Client: The target is recombination protein RecR from an Elusimicrobiota bacterium: MKSKVLDILAQALRYSFPHVGPRQAERMALKLLVLREEEFNHLTDSMTQARRRITRCDLCQDLTESKRCKICANPERNHGVVCVVENPQDVEAIEASRSYFGLYHVLHGSLEPKMETGLAGPGGLTLESLWTRLEGDPLIQEVILALDYDTRGELTSLYLTREIKKNFPSLKLTRIGGGLPFGGEVLYMDPATLRQALQARIDLNRQADKAEIGA

The starting nanobody is: QVQLQESGGGLVQAGGSLRLSCAASGNTSSIYFMGWYRQAPGKEREFVAGIWRNGNAFYADSVKGRFTISRDNAKNTVYLQMNSLKPEDTAVYYCAVGDVFSEPRGGGLDYWGQGTQVTVSS

Predicted starting complex, target first:
């Protein structure tokens, strides 16, 4: 079927969701058009309500129905440590491991190989909330990078390492490490593996010290 | 290996005050969390107050407004100022410490002191 309206809908779906190709976006668009009225209205109402009621935590950017998420609002957690993750599901995975009791920061994206600035993926990666947080809270003692072991995660980690060392040189900077297979994602790690990776995190300040000496 | 030594316990009349101290020695560079716990006879050990290395402090509801926790990072020492003491505060008070990932109420703290007795007479 050739239709300009269908093509616009499929293109909107393709550009709104990661890992959706043109063919899958067209299938989604066609399915939306044949839903019963009640099913379609439920879907659109659900999308509207979720968008209206869910916001980003004003501290860590995780999705929450309140101004500040339950993790950041918990005074018993270690507010001196911030674990940087790519998406909300990574927070859930690390929480389920019961191996970390600090705070998080959610990037909602990663760097792409073609882009050297902080804008990547659908909706773009923004780091300004992270910089504002680190500038505004001198009591943060450590940042842990818990990004996936893939090309985008490595590029993002390298970029964050450079910027944090430059702008926050007294801050301890580490990266989740140990035992992760190439292409491993934090989201799919079992609890014991996550615990070991946090315990064996790599001190990125010491690697920078060697590079500075060699330069 | 961390060793903890509590001090400052004793007998006090209701409404009085005591100050507990707990000094840590050994490999103290790993200490991020320091906390106070108590166990009354026939009861389970309960959380009293905790403080992170950055100075962030928090308390059990039963002691809020009466107890103040503080720490001296240079001396690796945590203090508990206990004011307006009640007979219900009578217990053995324990100091405990944990690393950067510790969960204060989860029971996963690695190092505990021997305890100091606090007795509040009516």
């Amino acid at each position: 079927m050739k239709s300009k309206v269908l093509d616009i809908l499929a293109q909107a779906l393709r550009y709104s969701f990661p890992h959706v190709g043109p063919r899958q976006a067209e299938r989604m668009a066609l399915k939306l058009l044949v839903l019963r009225e009640e099913e379609f209205n439920h879907l659109t109402d659900s999308m509207t309500q979720a968008r209206r009621r869910i916001t980003r935590c004003d501290l860590c950017q995780d999705l929450t129905e309140s101004k500040r998420c339950k993790i950041c609002a918990n005074p018993e957690r270690n507010h001196g440590v911030v674990c940087v993750v790519e998406n909300p599901q990574d927070v859930e995975a690390i929480e389920a491991s019961r191996s970390y009791f600090g705070l998080y920061h959610v990037l909602h994206g990663s760097l792409e190989p073609k882009m050297e600035t902080g804008l990547a993926g659908p909706g773009g990666l923004t780091l300004e909330s992270l910089w504002t947080r680190l500038e505004g809270d001198p009591l943060i003692q450590e940042v842990i990078l818990a990004l996936d072991y893939d090309t985008r995660g490595e590029l993002t980690s390298l970029y964050l390492t450079r910027e944090i060392k430059k702008n926050f040189p007294s801050l301890k900077l580490t990266r989740i490490g140990g035992g992760l297979p190439f292409g491993g994602e934090v989201l799919y790690m079992d609890p014991a593996t996550l615990r070991q990776a946090l315990q064996a995190r790599i001190d990125l300040n010491r690697q920078a010290d060697k590079a500075e000496i060699g330069a | 290996q961390v060793q903890l030594q509590e001090s400052g316990g004793g007998l006090v009349q209701a409404g009085g005050s005591l100050r507990l101290s707990c000094a840590a020695s050994g490999n103290t560079s790993s200490i991020y969390f320091m906390g106070w716990y108590r166990q009354a006879p026939g009861k389970e050990r309960e959380f009293v107050a905790g403080i992170w290395r950055n100075g962030n402090a928090f308390y059990a509801d039963s002691v809020k407004g009466r107890f103040t926790i503080s720490r001296d990072n240079a001396k690796n020492t945590v203090y508990l100022q206990m004011n307006s003491l009640k007979p219900e505060d009578t217990a053995v008070y324990y100091c405990a410490v944990g690393d950067v990932f510790s969960e204060p109420r989860g029971g996963g703290l690695d190092y505990w002191g021997q305890g100091t007795q606090v007795t509040v007479s009516s």

Consultant: All structures and outcomes here are computed rather than measured, with each edit's effect inferred from how its predicted interface scores.

Client: Numbering each chain sequentially, what does p.Trp52Asp do in the binder's CDR2?

Consultant: It is predicted to be strongly deleterious. Trp52 hydrogen-bonds to the backbone of target Glu76 and Arg77 and rests against Arg77 and Asn78. With aspartate, no reliable binding pose emerges, probably because a short acid supplies neither the ring's surface nor its hydrogen-bond donor.

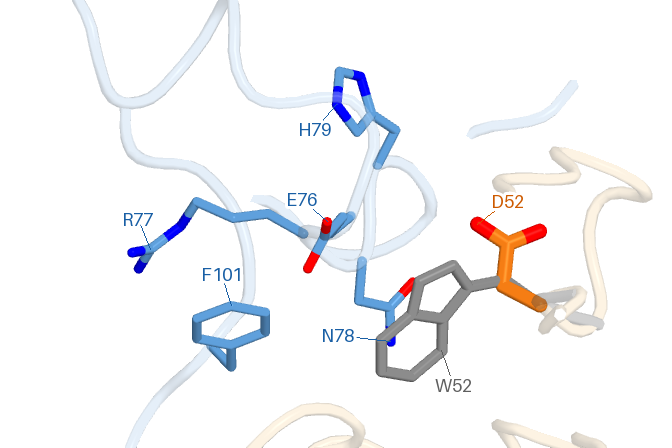
Binder p.Trp52Asp is overlaid on the starting pose, with the old side chain gray, the new one orange, and target Glu76, Arg77, Asn78, His79 and Phe101 blue. These views use one predicted model apiece and draw its polar contacts as dashes; the description keeps to bonds found in a majority of the models.

Client: What about p.Trp52Asp/p.Phe58His?

Consultant: This mutant is far inferior by the score. Besides Trp52, it replaces CDR2's Phe58, which lies against target Glu76. The binder's placement is again uncertain, so histidine offers no rescue, though its own effect is unclear.

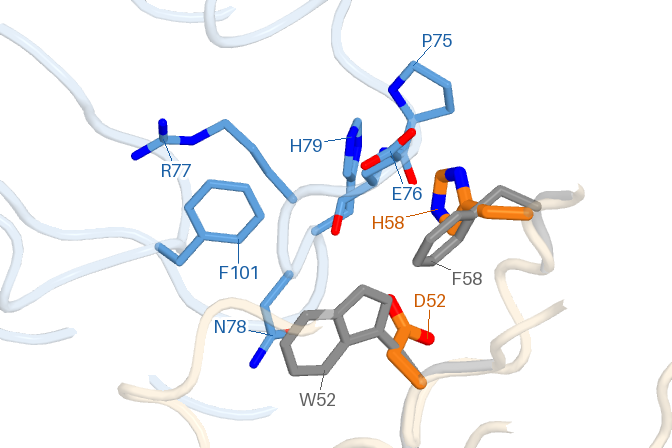
Binder p.Trp52Asp/p.Phe58His is overlaid on the starting pose near target Pro75, Glu76, Arg77 and Asn78.

Client: And p.Glu103Gly in CDR3?

Consultant: That is a large predicted loss. Glu103 leans on the target's Phe101, whereas the mutant has no dependable pose. Glycine removes the side chain and may also loosen the loop.

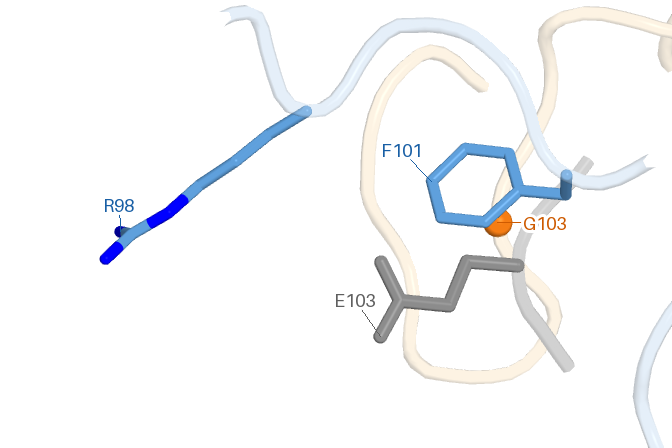
Binder p.Glu103Gly appears with target Arg98 and Phe101.

Client: How does its neighbour fare with p.Ser102Tyr?

Consultant: Predicted affinity is lower. Ser102 only grazes target Phe101, and with tyrosine the binder cannot be placed confidently. Little contact is at stake, so the ring's bulk may be the problem.

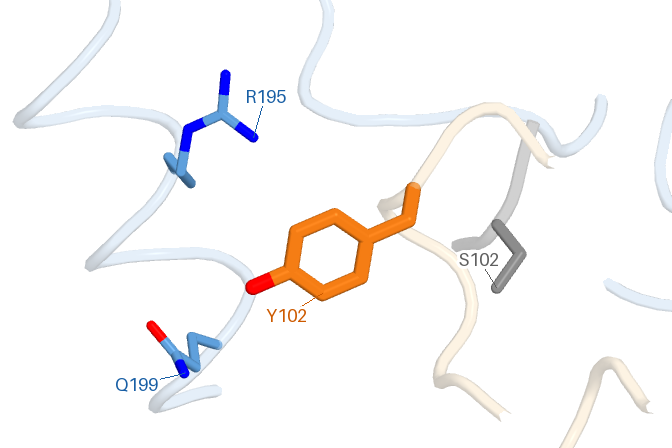
Binder p.Ser102Tyr is shown with target Arg195 and Gln199.

Client: What happens with p.Val100Tyr, also in CDR3?

Consultant: It is predicted to be harmful. Val100 sits against target Val81, and its backbone hydrogen-bonds to target Asn78. The mutant's pose is uncertain. Tyrosine could make the same backbone bond, so I suspect its larger side chain fits poorly.

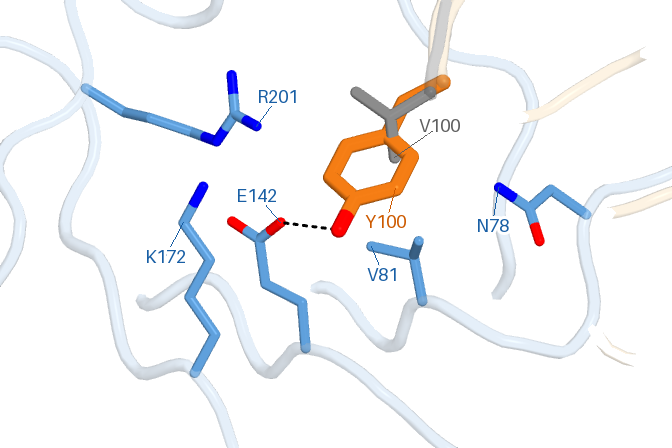
Binder p.Val100Tyr is drawn near target Asn78, Val81 and Glu142.

Client: And p.Tyr32Trp in CDR1?

Consultant: This is a predicted gain, and the mutant becomes the template, the design that further edits build on. Tyr32 merely brushes target Asn78, Gln141 and Glu142, while tryptophan packs against these and Gly80. Its broader ring seems to fill space that tyrosine leaves open.

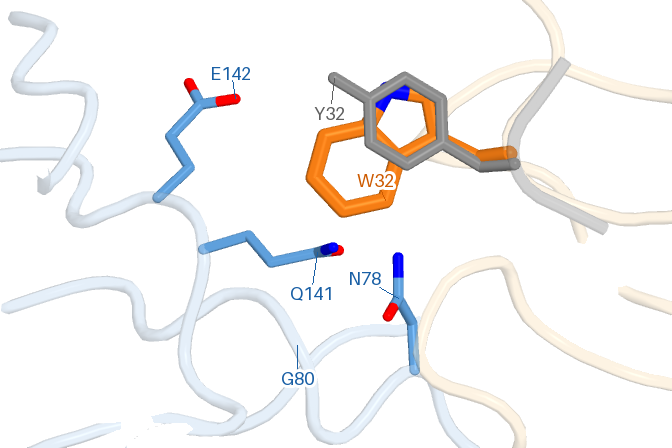
Binder p.Tyr32Trp appears with target Asn78, Gly80, Gln141 and Glu142.

Client: On that template, what does p.Ser102Thr do?

Consultant: It is predicted to be beneficial, so the template now carries Thr102 as well as Trp32. Like serine, threonine hardly meets target Phe101, so the contacts do not explain the gain. Its small, branched side chain might steady CDR3.

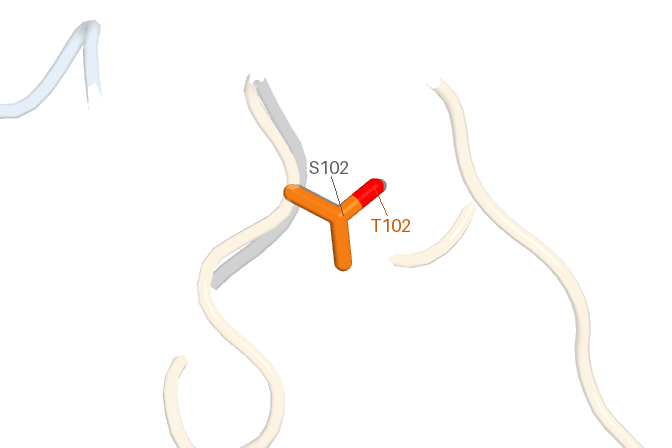
Binder p.Ser102Thr is shown with no target residue close enough to draw.

Client: What about p.Thr102Leu?

Consultant: Predicted affinity is much lower. Leucine keeps the same marginal contact with target Phe101, which again explains little. Its greater size or missing hydroxyl may disturb the loop's shape.

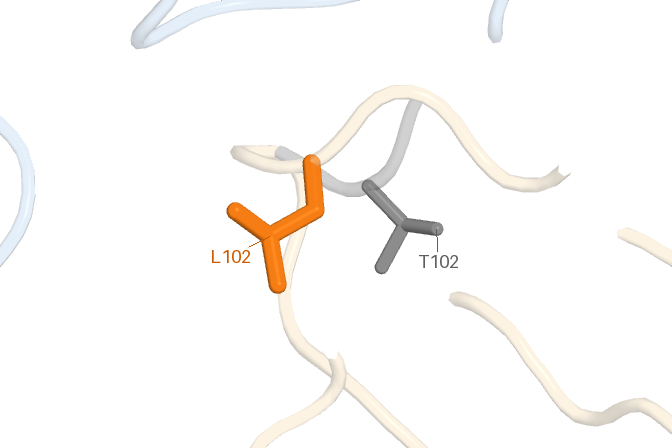
Binder p.Thr102Leu appears with no target residue within drawing distance.

Client: How does p.Phe58Trp/p.Arg105Phe compare?

Consultant: It is far inferior by the score. Binder Phe58 and CDR3's Arg105 both press against target Glu76, and Arg105 forms a salt bridge with it. The mutant has no trustworthy pose. Losing the charge pair is a plausible cause, but the larger ring at 58 could also contribute.

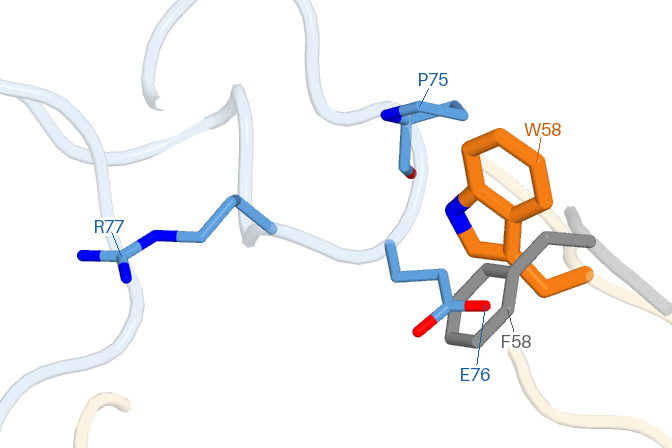
The binder's p.Phe58Trp edit is shown with target Pro75, Glu76 and Arg77.

Client: What does p.Glu103Gly do on the current template?

Consultant: Again it is predicted to be strongly harmful. Where glutamate packs against target Phe101, glycine scarcely reaches it. The binder's own Phe101 also loses contact with target Ile144, although binder Trp32 gains packing against target Gly80. The effect seems to spread along CDR3.

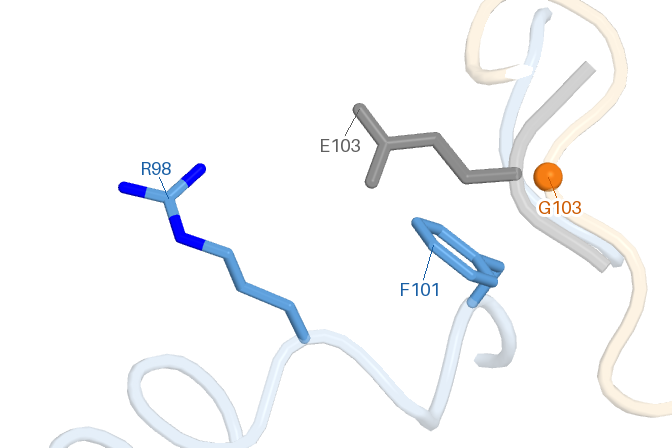
Binder p.Glu103Gly is drawn beside target Arg98 and Phe101.

Client: And p.Trp52Thr?

Consultant: It gives a large predicted loss. In this template, Trp52 hydrogen-bonds to the backbone of target Glu76 and lies along Arg77 and Asn78. Threonine leaves the pose unresolved despite being uncharged, suggesting that aspartate's charge is not the whole problem here.

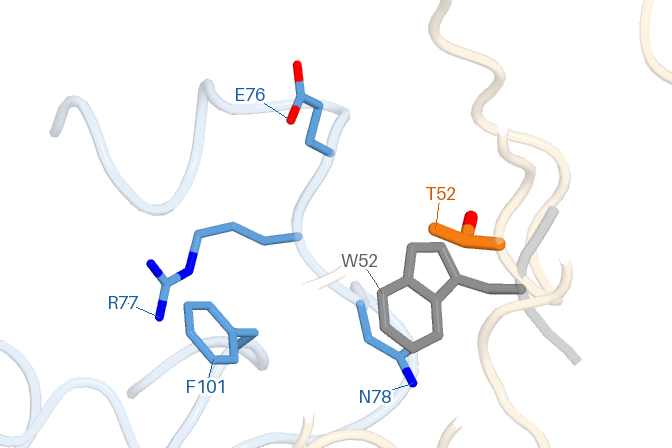
Binder p.Trp52Thr appears with target Glu76, Arg77, Asn78 and Phe101.

Client: What about p.Trp52Phe/p.Arg53Ile?

Consultant: Predicted affinity is far lower. The edits replace both Trp52, which holds the target's Glu76 to Asn78 stretch, and Arg53, which rests on target Gln141, and no convincing pose results. Phenylalanine is aromatic but lacks tryptophan's ring NH. That may matter, though the pair does not isolate it.

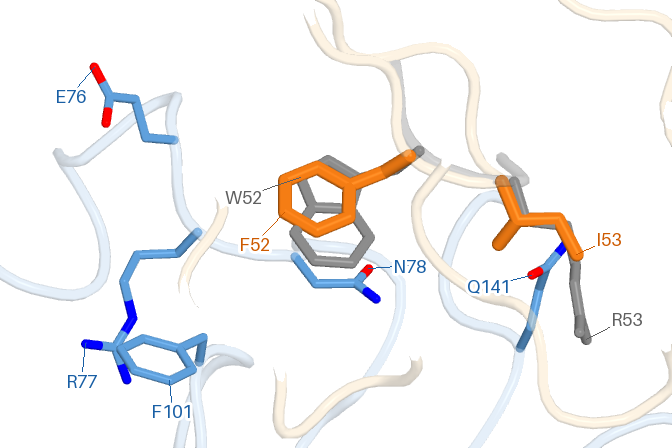
Binder p.Trp52Phe/p.Arg53Ile is shown near target Glu76, Arg77, Asn78 and Gln141.

Client: How does p.Thr102Trp fare?

Consultant: It is predicted to be severely deleterious. Threonine only skims target Phe101, and tryptophan leaves the binder without a reliable placement. Together with tyrosine and leucine, this suggests that position 102 needs a small residue.

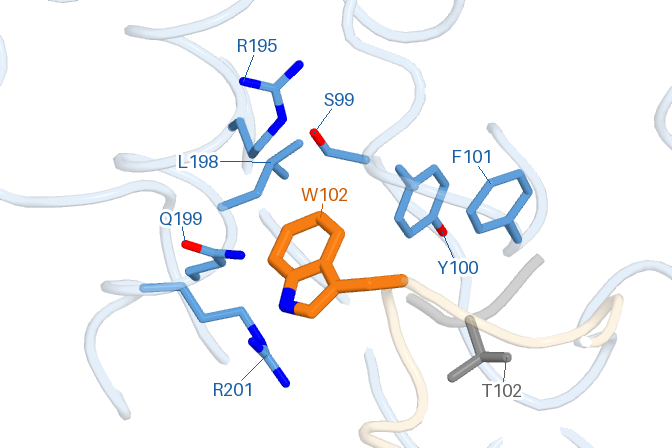
Binder p.Thr102Trp is drawn near target Tyr100, Phe101, Leu198 and Gln199.

Client: And p.Phe58Tyr?

Consultant: That mutant is inferior by the score. Either ring lies against target Glu76, so the contacts offer no clear reason. The added hydroxyl may be awkward to accommodate there.

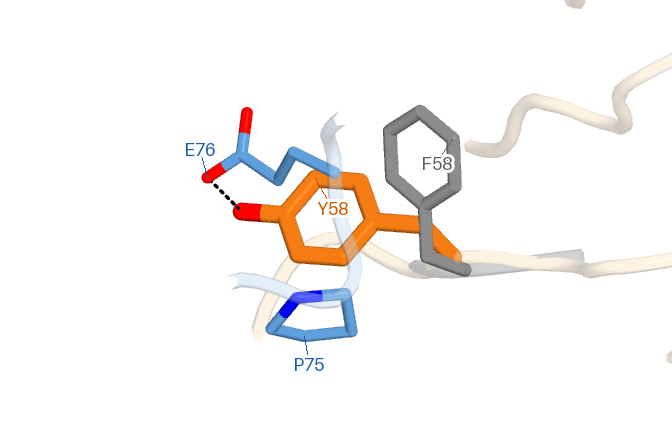
Binder p.Phe58Tyr appears with target Pro75 and Glu76.

Client: What does p.Trp52Glu do?

Consultant: It brings another large predicted loss. Tryptophan's bond to the target's Glu76 backbone and its packing on Arg77 and Asn78 give way to an uncertain pose. Glutamate reaches further than aspartate, but length apparently cannot replace the indole ring.

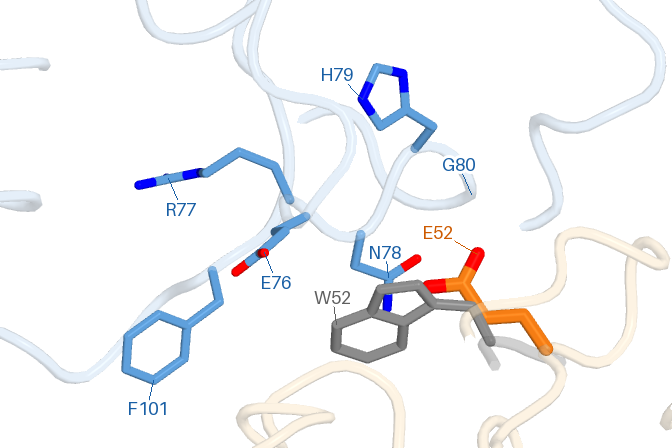
Binder p.Trp52Glu is shown near target Glu76, Arg77, Asn78 and His79.

Client: What about p.Arg53Leu/p.Asn54Gly in CDR2?

Consultant: This mutant is superior by the score, and both edits join the template. Arg53 packs against target Gln141, which leucine only grazes. Asn54 lightly touches target His79, Gly80, Leu139 and Gln141, while glycine brushes just Leu139 and Gln141.

The new contacts lie elsewhere: binder Asn56 gains hydrogen bonds to the backbone of target Pro75 and Arg77, and binder Trp32 gains packing against target Gly80. Glycine's backbone freedom may let CDR2 settle better, but neither edit can take the credit alone.

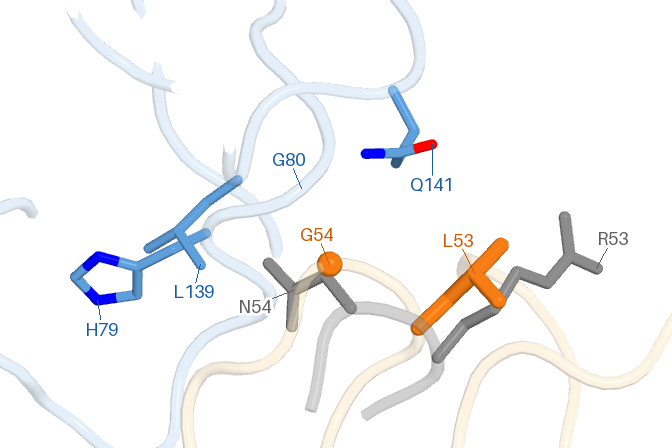
Binder p.Arg53Leu/p.Asn54Gly appears with target His79, Gly80, Leu139 and Gln141.

Client: And p.Phe58Asp?

Consultant: It is predicted to be very harmful. Phe58 now covers target Pro75 and Glu76, and with aspartate the pose becomes unreliable. The edit removes a flat, nonpolar surface and probably puts a repelling negative charge beside Glu76.

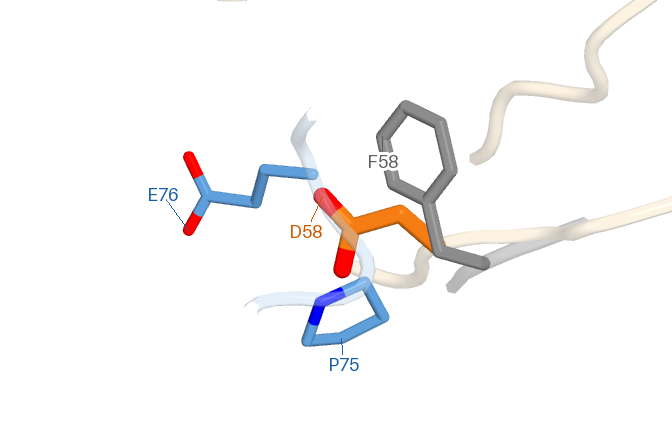
Binder p.Phe58Asp is drawn with target Pro75 and Glu76.

Client: Which design is best overall?

Consultant: The one carrying p.Tyr32Trp/p.Arg53Leu/p.Asn54Gly/p.Ser102Thr is far superior to the start by the score, and its interface is confidently predicted. Its sequence is: QVQLQESGGGLVQAGGSLRLSCAASGNTSSIWFMGWYRQAPGKEREFVAGIWLGGNAFYADSVKGRFTISRDNAKNTVYLQMNSLKPEDTAVYYCAVGDVFTEPRGGGLDYWGQGTQVTVSS

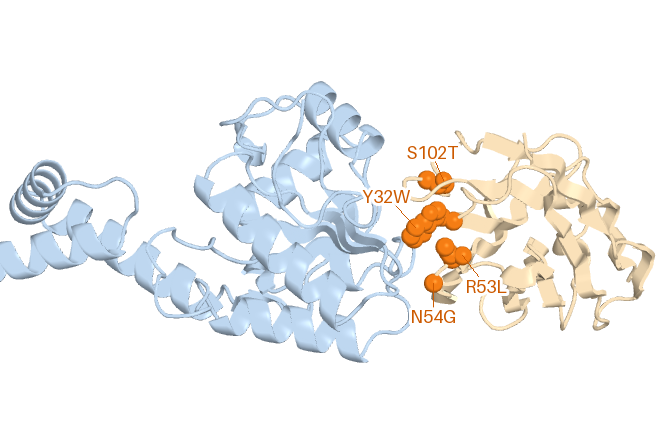
The whole final complex shows the target in pale blue, the binder in pale orange, and side chains that differ from the start as orange spheres.

Client: So what does this target want from a binder?

Consultant: The predictions favor a close fit around the target loop from Pro75 to Gly80. On the binder, that means tryptophan at 32 for broad packing, tryptophan at 52 for packing and hydrogen bonds to the target backbone, and Asn56 for further backbone bonds. Binder Phe58 and the positively charged Arg105 meet target Glu76, while binder Leu53 and Gly54 are favored as a pair.

In CDR3, they favor compact Val100 against target Val81, threonine at 102, and Glu103 alongside Pro104 against target Phe101. The binder's Phe101 nestles among target Tyr100, Ile144, Leu198, Gln199 and Arg201, though its importance, like that of binder Asn56 and Pro104, rests on modelled contacts alone.

The predictions disfavor small or acidic residues at binder position 52, tyrosine or aspartate at 58, tyrosine at 100, bulk at 102 and glycine at 103. Giving up the Arg105 salt bridge also looks risky, although that evidence comes only from a double mutant.